# Reading an antibody interface with a YCII-related domain

A glutamate sits on a strand of the YCII-related domain-containing protein from Mucilaginibacter, its charged side chain flanked in sequence by leucines. That strand, a nearby loop and a helical surface of mixed acidic and nonpolar residues form the site for an antibody Fv.

The target sequence is: MIHASAYKDPHHVMLFFEEITNAANHQQCLTDRVGYYEELKSNGKVVISGNFWNQDKNFVIVSVSNDDELLHIIENDPAIKQNVLELVKAMPF

The starting Fv is: VH: QVQLVQSGAEVKKPGSSVKVSCKASGYDFVFHIISWVRQAPGQGLEWIGGIDTFYEKTNYNAKFQGRVTITVDKSTTTAYMELSSLRSEDTAVYFCARSNVRSAEAVFRVWGQGTTVTVSS VL: DIQMTQSPSSLSASVGDRVTITCKASQSISNYLAWYQQKPGKAPKFLIVAASSRGSGVPDRFSGSGSGTDFTLTISSLQPEDFATYFCQQGYSYPLTFGQGTKLEIK

Co-folded model of the target and the binder:
């Protein structure tokens, strides 16, 4: 369970997603999603964007300083906004 | 397995209150909205309200404003709906349902099994 | 509040038939329209979001279309397990509202 709190240092969080709809039918959304996470990666907010082609293991690793930043990243994910994917688990490590 | 498991059936007298629980499992509770939807016998579905489980912010259907309270207990991953001043018209099956808190469209992918509330003298 | 009106209220059909159910919103809801299937004594089952996007695991015979105020659910070749009540729901604004339902019965 992620709690809203301030951290001093960035934390890594692994985000796991599952399909709400058949993602293969949402090519533009998936293309936009690739760009979204590539931009975050260039800004140091994403460590690795997981294999979007592996439908059983869709994940993203983010580097965030607090829960509000994490929620902001999630809420702007095109697949979340469009009900293509849903977040199932967020795992700090 | 993502699940919503609700408390058992209730029989209530007019003027009393009922509190129905909805235990969530199989996912991180704080990333979703829990809503309550009811269905009177032989009738359609009526949205009562919902709660953003992270911020604990509620939205209620104005029809129920003043009689309904929706709460969460993050430590037990359980949502509650309490409906007061019960009338016979409140006899229904009450469902909890989950939607993605961060999507543009509210849709209920996961539903509890329903709790029958009967209000009779 | 956004009123959702379904038609028909009930429908009799045979296995193999193509059926169409309509849903009208009292104001534009863009494509923020979901469809659900409900069998007696059960919770509703999610079928379609965003007017036309089938849920994962939902059979291809279910399709949705529309935007704005007029929406349809089509079942292209009716199967025995499809006899149920169908509801539309707008997810555009609070309060969330449902159509009154369409009961699909075996002929």
């Amino acid at each position: 369970m992620i709690h809203a709190s301030a951290y001093k240092d960035p934390h890594h969080v692994m985000l796991f997603f599952e399909e709400i709809t058949n993602a293969a039918n949402h090519q533009q959304c998936l293309t936009d999603r690739v760009g979204y996470y590539e931009e975050l990666k260039s800004n140091g907010k994403v460590v690795i964007s997981g294999n979007f082609w592996n439908q059983d293991k869709n994940f993203v690793i983010v580097s965030v300083s607090n829960d509000d930043e994490l929620l902001h990243i999630i809420e702007n994910d095109p697949a979340i906004k469009q009900n293509v994917l849903e977040l199932v688990k967020a795992m700090p490590f | 397995q993502v699940q919503l498991v609700q408390s058992g059936a209730e029989v209530k007298k007019p003027g009393s209150s009922v509190k129905v629980s909805c235990k969530a499992s199989g996912y991180d509770f704080v990333f979703h909205i829990i809503s309550w939807v009811r269905q009177a016998p032989g009738q359609g579905l009526e949205w009562i309200g919902g709660i953003d489980t992270f911020y604990e912010k509620t939205n209620y259907n104005a029809k129920f404003q003043g009689r309904v309270t929706i709460t969460v207990d993050k430590s037990t991953t359980t949502a509650y709906m309490e409906l007061s001043s019960l009338r016979s018209e409140d006899t229904a099956v009450y469902f909890c349902a989950r939607s993605n808190v961060r999507s543009a469209e509210a849709v209920f992918r996961v539903w509890g099994q329903g709790t029958t509330v009967t209000v009779s003298s | 509040d956004i009123q959702m009106t379904q038609s028909p209220s009930s429908l009799s059909a045979s296995v193999g038939d193509r059926v169409t159910i309509t849903c009208k919103a009292s104001q534009s809801i863009s494509n923020y329209l979901a469809w659900y299937q409900q069998k007696p004594g059960k919770a509703p089952k999610f079928l379609i979001v965003a007017a036309s996007s089938r849920g994962s695991g939902v059979p291809d015979r279910f399709s949705g279309s529309g935007s704005g105020t007029d929406f349809t659910l089509t079942i292209s070749s009716l199967q025995p397990e499809d006899f149920a009540t169908y509801f539309c729901q707008q997810g555009y604004s609070y309060p969330l509202t449902f159509g009154q339902g369409t009961k699909l019965e075996i002929k």

Numbering is sequential along each chain, with no antibody scheme applied, and the target's glutamate is E86. Every structure and outcome here is a computed view of the interface, not a laboratory measurement. Each design makes one or more swaps in the baseline, the best design so far.

## 1. Heavy-chain V107→T

If the baseline acquires heavy-chain V107→T, which way does predicted binding move?

Downward, so the swap is dropped. This CDR-H3 valine only grazes target N83, yet with threonine the complex cannot be modelled reliably. The side chains are similar in size, so the added polarity may be unwelcome, but the faint contact does not explain the result.

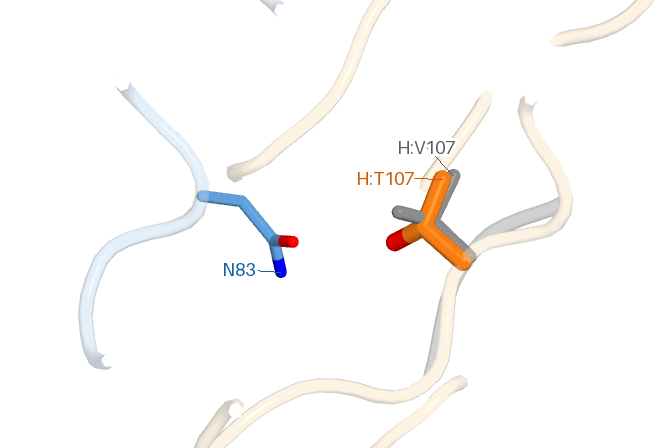
Heavy-chain V107→T is shown near target N83, with the old side chain gray, the new one orange and the target blue. Here and below, any dashes link polar atoms that lie close in one sampled model; the description keeps to bonds found in a majority of the models.

## 2. Light-chain S53→L

What effect does light-chain S53→L have on computed affinity?

It decreases sharply, and the baseline stands. The serine, in CDR-L2, rests against target T21, while the leucine design finds no dependable binding position. A bulky nonpolar group may fit poorly beside this polar loop residue.

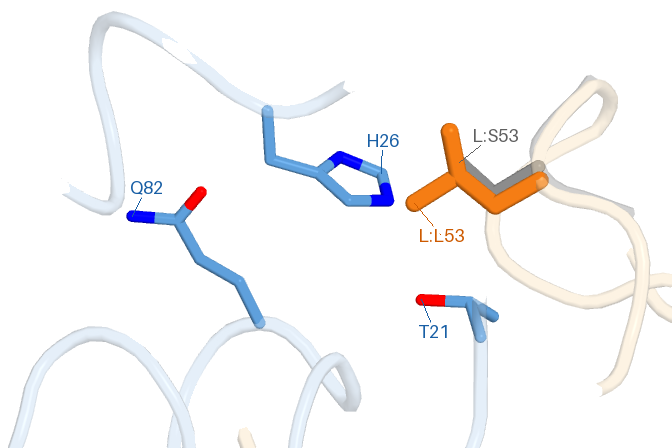
Light-chain S53→L is shown with target T21, H26 and Q82.

## 3. Heavy-chain N100→A and R102→F

Do heavy-chain N100→A and R102→F leave the target bound more firmly?

No, less firmly in the prediction, and neither is kept. Both lie in CDR-H3, where N100 lightly brushes target I80, N83, L85 and E86, and R102 lies against target I74 and E75. After the swaps, the placement is uncertain. Removing a positive charge beside acidic E75 could hurt, but the effects cannot be separated.

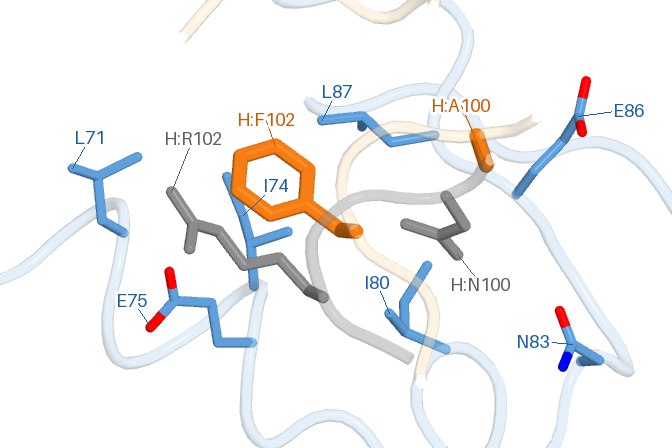
Heavy-chain N100→A and R102→F are shown with target residues including I74, E75, I80, N83 and E86.

## 4. Heavy-chain A104→E

Suppose the baseline takes on heavy-chain A104→E: where does predicted binding go?

Upward, and this design becomes the baseline. The CDR-H3 residue keeps its backbone-to-backbone hydrogen bond with target K81, and the longer glutamate now also leans against that lysine. Heavy-chain V101 gains contact with target L71. Added contact and a negative charge near lysine plausibly help, although no salt bridge appears.

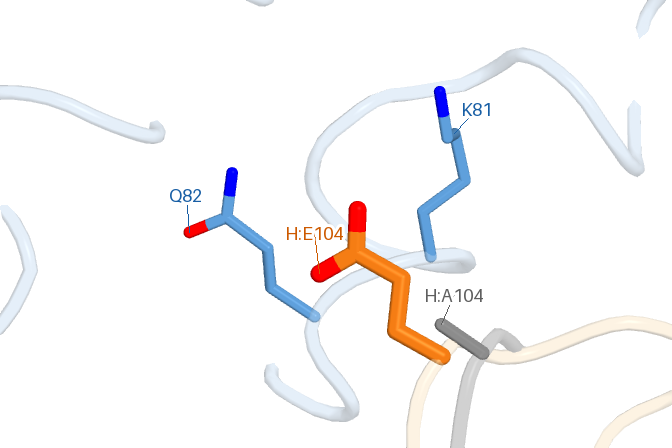
Heavy-chain A104→E is shown with target K81 and Q82.

## 5. Heavy-chain V30→R

How does heavy-chain V30→R affect expected affinity?

It increases, and R30 joins E104 in the baseline. Valine at this CDR-H1 position has no consistent target contact, whereas arginine forms a salt bridge with target D67. Its reach and charge apparently outweigh losses at heavy-chain D28, which gives up contact with target K89 and a hydrogen bond to the backbone of target A90.

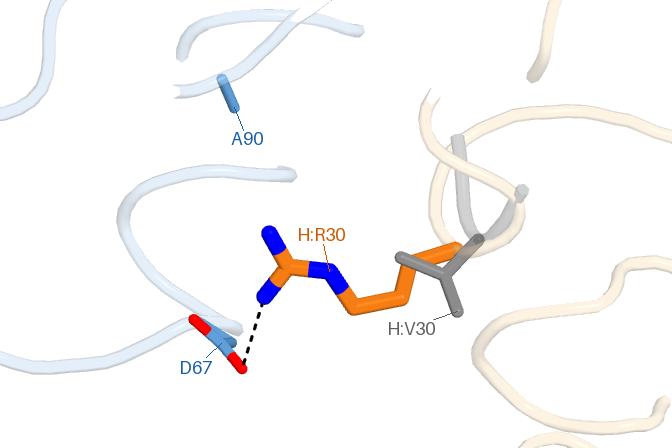
Heavy-chain V30→R is shown with target D67 and A90.

## 6. Light-chain G55→T

Is the target held more firmly with light-chain G55→T?

No, the modelled hold is weaker, so glycine stays. Either residue at this CDR-L2 position just skims target I20 and T21. Heavy-chain R109 and light-chain S56 gain hydrogen bonds to the target backbone at E19 and I20, respectively. However, close contact is lost between heavy-chain N100 and target I80, heavy-chain V107 and target N83, and light-chain F46 and target I20. The trade seems unfavorable.

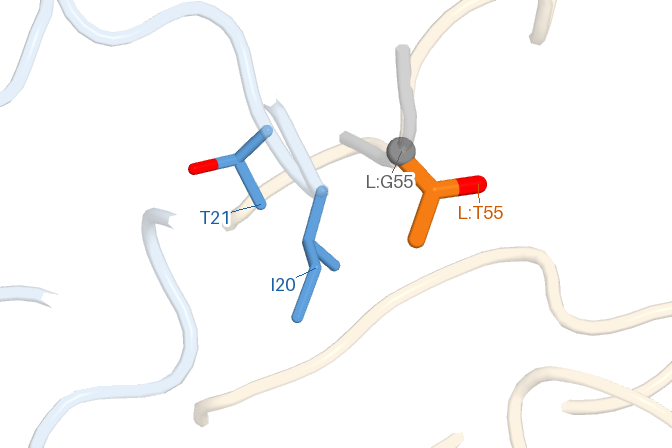
Light-chain G55→T is shown with target I20 and T21.

## 7. Heavy-chain R30→L and Y55→F

With heavy-chain R30→L and Y55→F together, which way does predicted binding shift?

Steeply downward, and both are discarded. In the baseline, R30 pairs with target D67, and Y55 in CDR-H2 rests on target L71. The new design has no trustworthy docked arrangement. Leucine cannot form the salt bridge and phenylalanine lacks tyrosine's hydroxyl, so either or both may contribute.

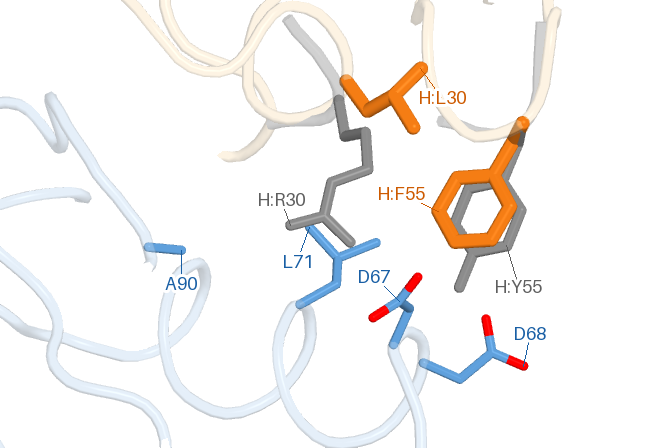
Heavy-chain R30→L and Y55→F are laid onto the baseline's pose beside target D67, D68, L71 and A90.

## 8. Heavy-chain R98→K

What does heavy-chain R98→K do to computed affinity?

It has no discernible effect, so the baseline keeps arginine. Lysine preserves the salt bridge from CDR-H3 to target E86, suggesting that either positive side chain serves. Heavy-chain V101 loses contact with target L71 at no evident cost.

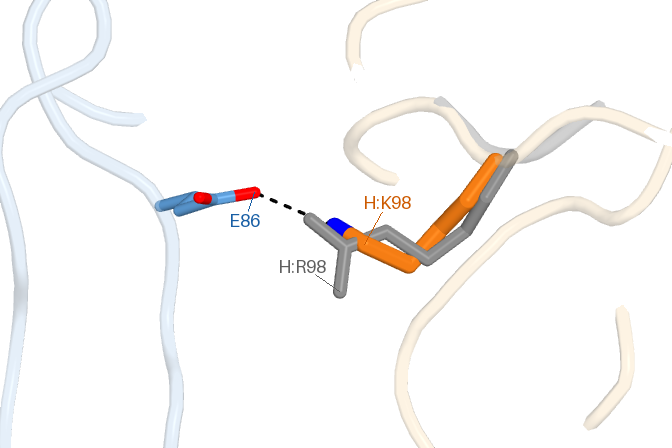
Heavy-chain R98→K is shown with target E86.

## 9. Light-chain G55→N

Does light-chain G55→N give a firmer hold than the baseline has?

No, a looser one is predicted, and the swap is set aside. Asparagine, like glycine, makes only glancing contact with target I20 and T21, so the contacts offer no explanation. Since threonine also fares worse, the loop may need glycine's small size or backbone freedom.

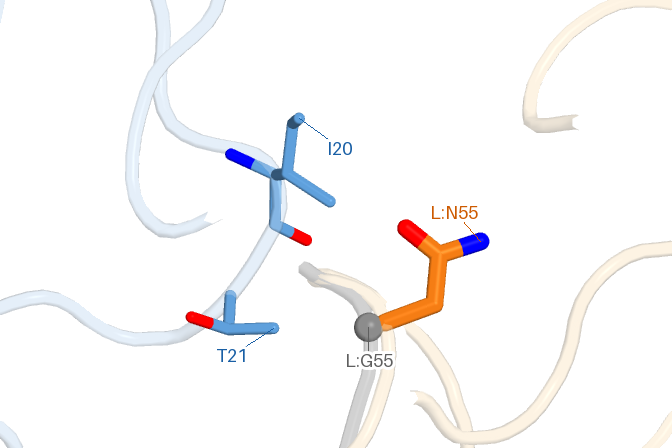
Light-chain G55→N is shown with target I20 and T21.

## 10. Heavy-chain N100→R

If heavy-chain N100→R enters the baseline, where does predicted binding head?

Far downward, so asparagine remains. In the current baseline, N100 hydrogen-bonds to target N83 and the backbone of target I80 and L85, while nestling against I80 and E86. Arginine contacts target I20, N83 and E86 without those bonds, and heavy-chain V107 loses contact with N83. A short amide seems to fit here in a way that a long charged group cannot, even near a glutamate.

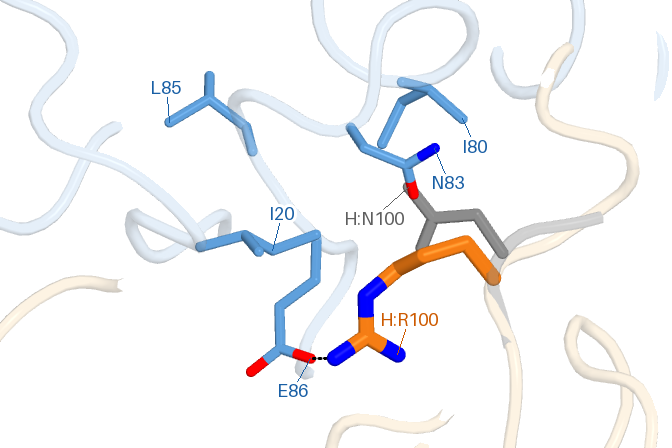
Heavy-chain N100→R is shown with target I20, I80, N83, L85 and E86.

## 11. Heavy-chain Y27→I and R98→K

How does expected affinity respond to heavy-chain Y27→I combined with R98→K?

It increases, and both swaps enter the baseline. In CDR-H1, Y27 grazes target V88, while isoleucine grazes L87 as well. K98 retains the salt bridge to target E86. Heavy-chain H32 and N100 lose hydrogen bonds to the target's L87 backbone and N83, respectively, and heavy-chain V101 leaves target L71. Because R98→K alone is neutral on the same baseline, Y27→I probably supplies the gain, alone or in concert with lysine. The contacts do not show why.

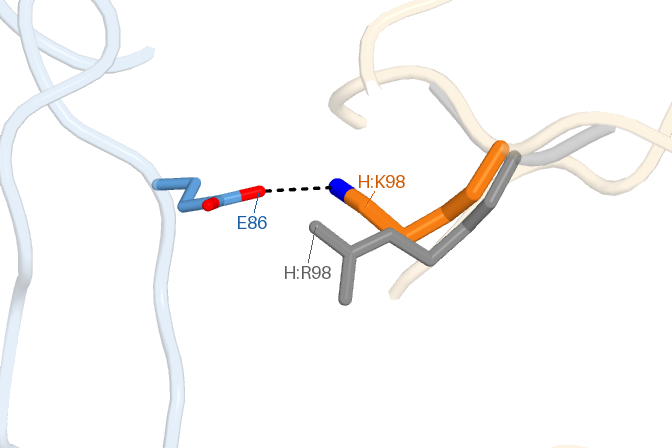
Heavy-chain R98→K, one of the paired swaps, is shown with target E86.

## 12. Heavy-chain G26→V and F54→H

Is the target bound more firmly after heavy-chain G26→V and F54→H?

No, much less firmly by prediction, and neither carries forward. Position 26 in CDR-H1 loses its faint contact with target V88. In CDR-H2, F54 lies against target D67, D68 and L71, whereas histidine misses D68. Heavy-chain D28 regains its hydrogen bond to the backbone of target A90. Lost glycine flexibility or a smaller, more polar ring could be responsible.

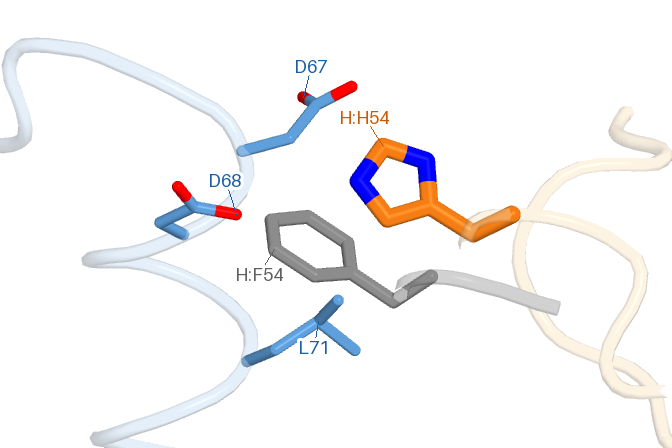
Heavy-chain F54→H, one of the paired swaps, is shown with target D67, D68 and L71.

## 13. Heavy-chain F31→L

In which direction does heavy-chain F31→L move predicted binding?

Sharply downward, so phenylalanine stays. Its ring reaches from CDR-H1 to target L70, L71, I74 and L87, a nonpolar patch spanning helix and strand. Leucine retains only L71 and L87, and probably underfills the patch. Meanwhile, heavy-chain N100 recovers its hydrogen bond to target N83, and heavy-chain V101 loses contact with target E75.

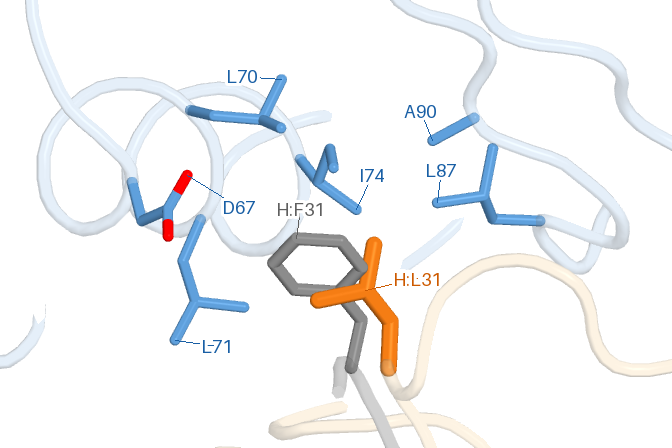
Heavy-chain F31→L is shown with target residues including L70, L71, I74 and L87.

## 14. Heavy-chain R109→S

What is the effect of heavy-chain R109→S on computed affinity?

It decreases greatly, and the baseline is unchanged. This CDR-H3 arginine lies against target I20 and E86 and forms a salt bridge with the latter. With serine, no reliable complex emerges, plausibly because serine has neither the reach nor the charge.

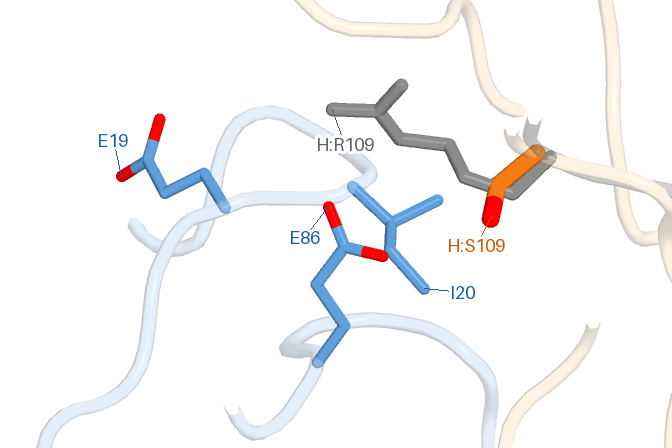
Heavy-chain R109→S is laid onto the baseline's pose beside target E19, I20 and E86.

## 15. Heavy-chain F54→I and Y55→W

Do heavy-chain F54→I and Y55→W tighten the hold on the target?

No, the modelled hold is far weaker, and both are dropped. Isoleucine keeps contact with target L71 but loses D67 and D68. Tryptophan meets L71 as tyrosine does, and heavy-chain V101 parts from target E75. Both designs that replace F54 fare badly, hinting that its ring suits this helix, but neither isolates that swap.

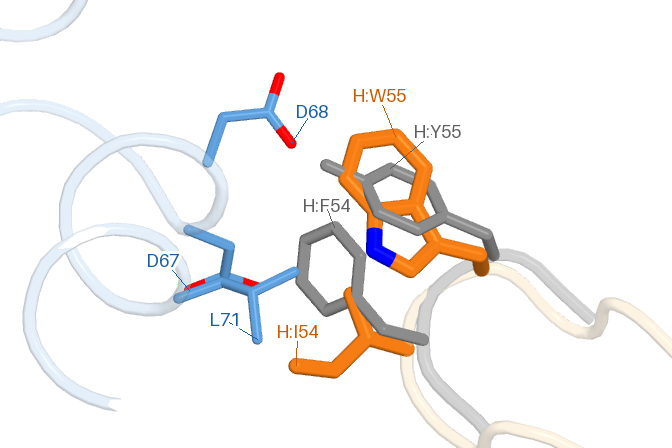
Heavy-chain F54→I and Y55→W are shown with target D67, D68 and L71.

## 16. Heavy-chain S103→A

If the baseline acquires heavy-chain S103→A, where does predicted binding move?

Probably nowhere; it stays flat, and serine is retained. This CDR-H3 serine rests against target K81, while alanine only brushes I80, K81 and N83. The hydroxyl appears to contribute little.

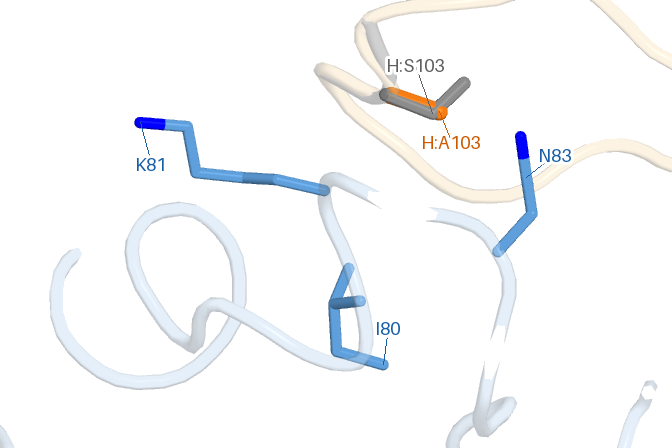
Heavy-chain S103→A is shown with target I80, K81 and N83.

## 17. Heavy-chain R109→N

How does heavy-chain R109→N change expected affinity?

It falls steeply, so arginine stays. The baseline's contact with target I20 and salt bridge to target E86 give way to a complex too uncertain to interpret. As with serine, a shorter, neutral polar group seems a poor substitute for a long positive one.

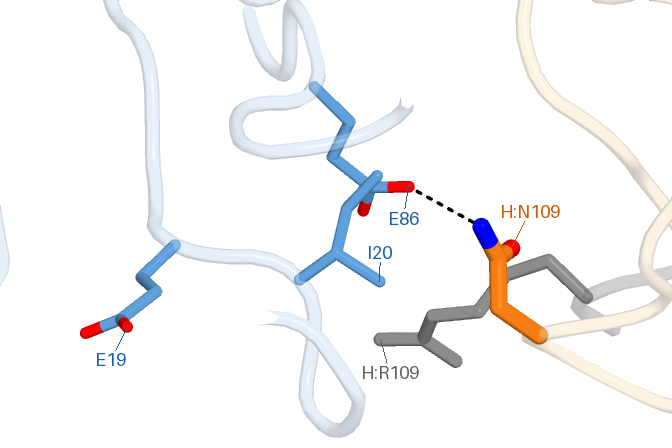
Heavy-chain R109→N is shown with target E19, I20 and E86.

## What the predictions favor

The best overall is design 11, which carries heavy-chain Y27→I, V30→R, R98→K and A104→E. It is predicted to bind far better than the start, and its interface is modelled with confidence.

Its sequence is: VH: QVQLVQSGAEVKKPGSSVKVSCKASGIDFRFHIISWVRQAPGQGLEWIGGIDTFYEKTNYNAKFQGRVTITVDKSTTTAYMELSSLRSEDTAVYFCAKSNVRSEEAVFRVWGQGTTVTVSS VL: DIQMTQSPSSLSASVGDRVTITCKASQSISNYLAWYQQKPGKAPKFLIVAASSRGSGVPDRFSGSGSGTDFTLTISSLQPEDFATYFCQQGYSYPLTFGQGTKLEIK

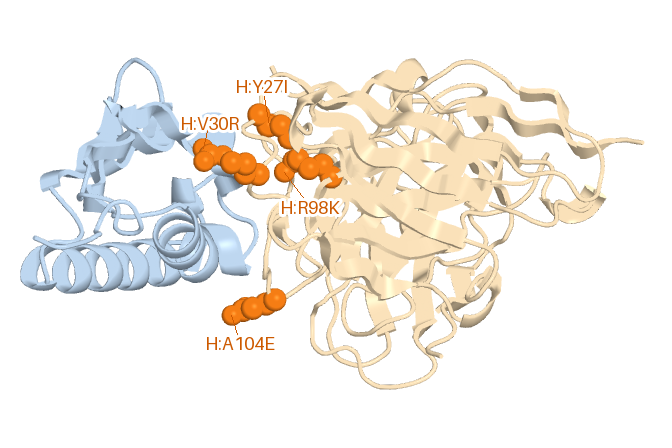
The whole final complex is shown with the target pale blue, the binder pale orange and the side chains that differ from the start as orange spheres.

The predictions favor long positive side chains facing the target's acids: heavy-chain R30 at D67, R102 at E75, and R109 at E86, where either lysine or arginine at heavy-chain position 98 joins it. The nonpolar patch around target L71 favors the aromatic heavy-chain F31. Heavy-chain F54 and Y55 cover the same helix, though they, like R102, are changed only in pairs.

Around target I80 to E86, the models prefer heavy-chain N100, whose compact amide bonds to the target backbone, and heavy-chain E104 beside target K81. Isoleucine is favored at heavy-chain position 27, at least alongside K98. Backbone hydrogen bonds from heavy-chain D28 to target V88 and light-chain S56 to target I20 further support the interface.

The predictions argue against shrinking heavy-chain F31, putting arginine at heavy-chain 100 or threonine at 107, or replacing heavy-chain R109 with a short neutral residue. Beside the target's I20 and T21 loop, they favor keeping light-chain S53 and G55 small.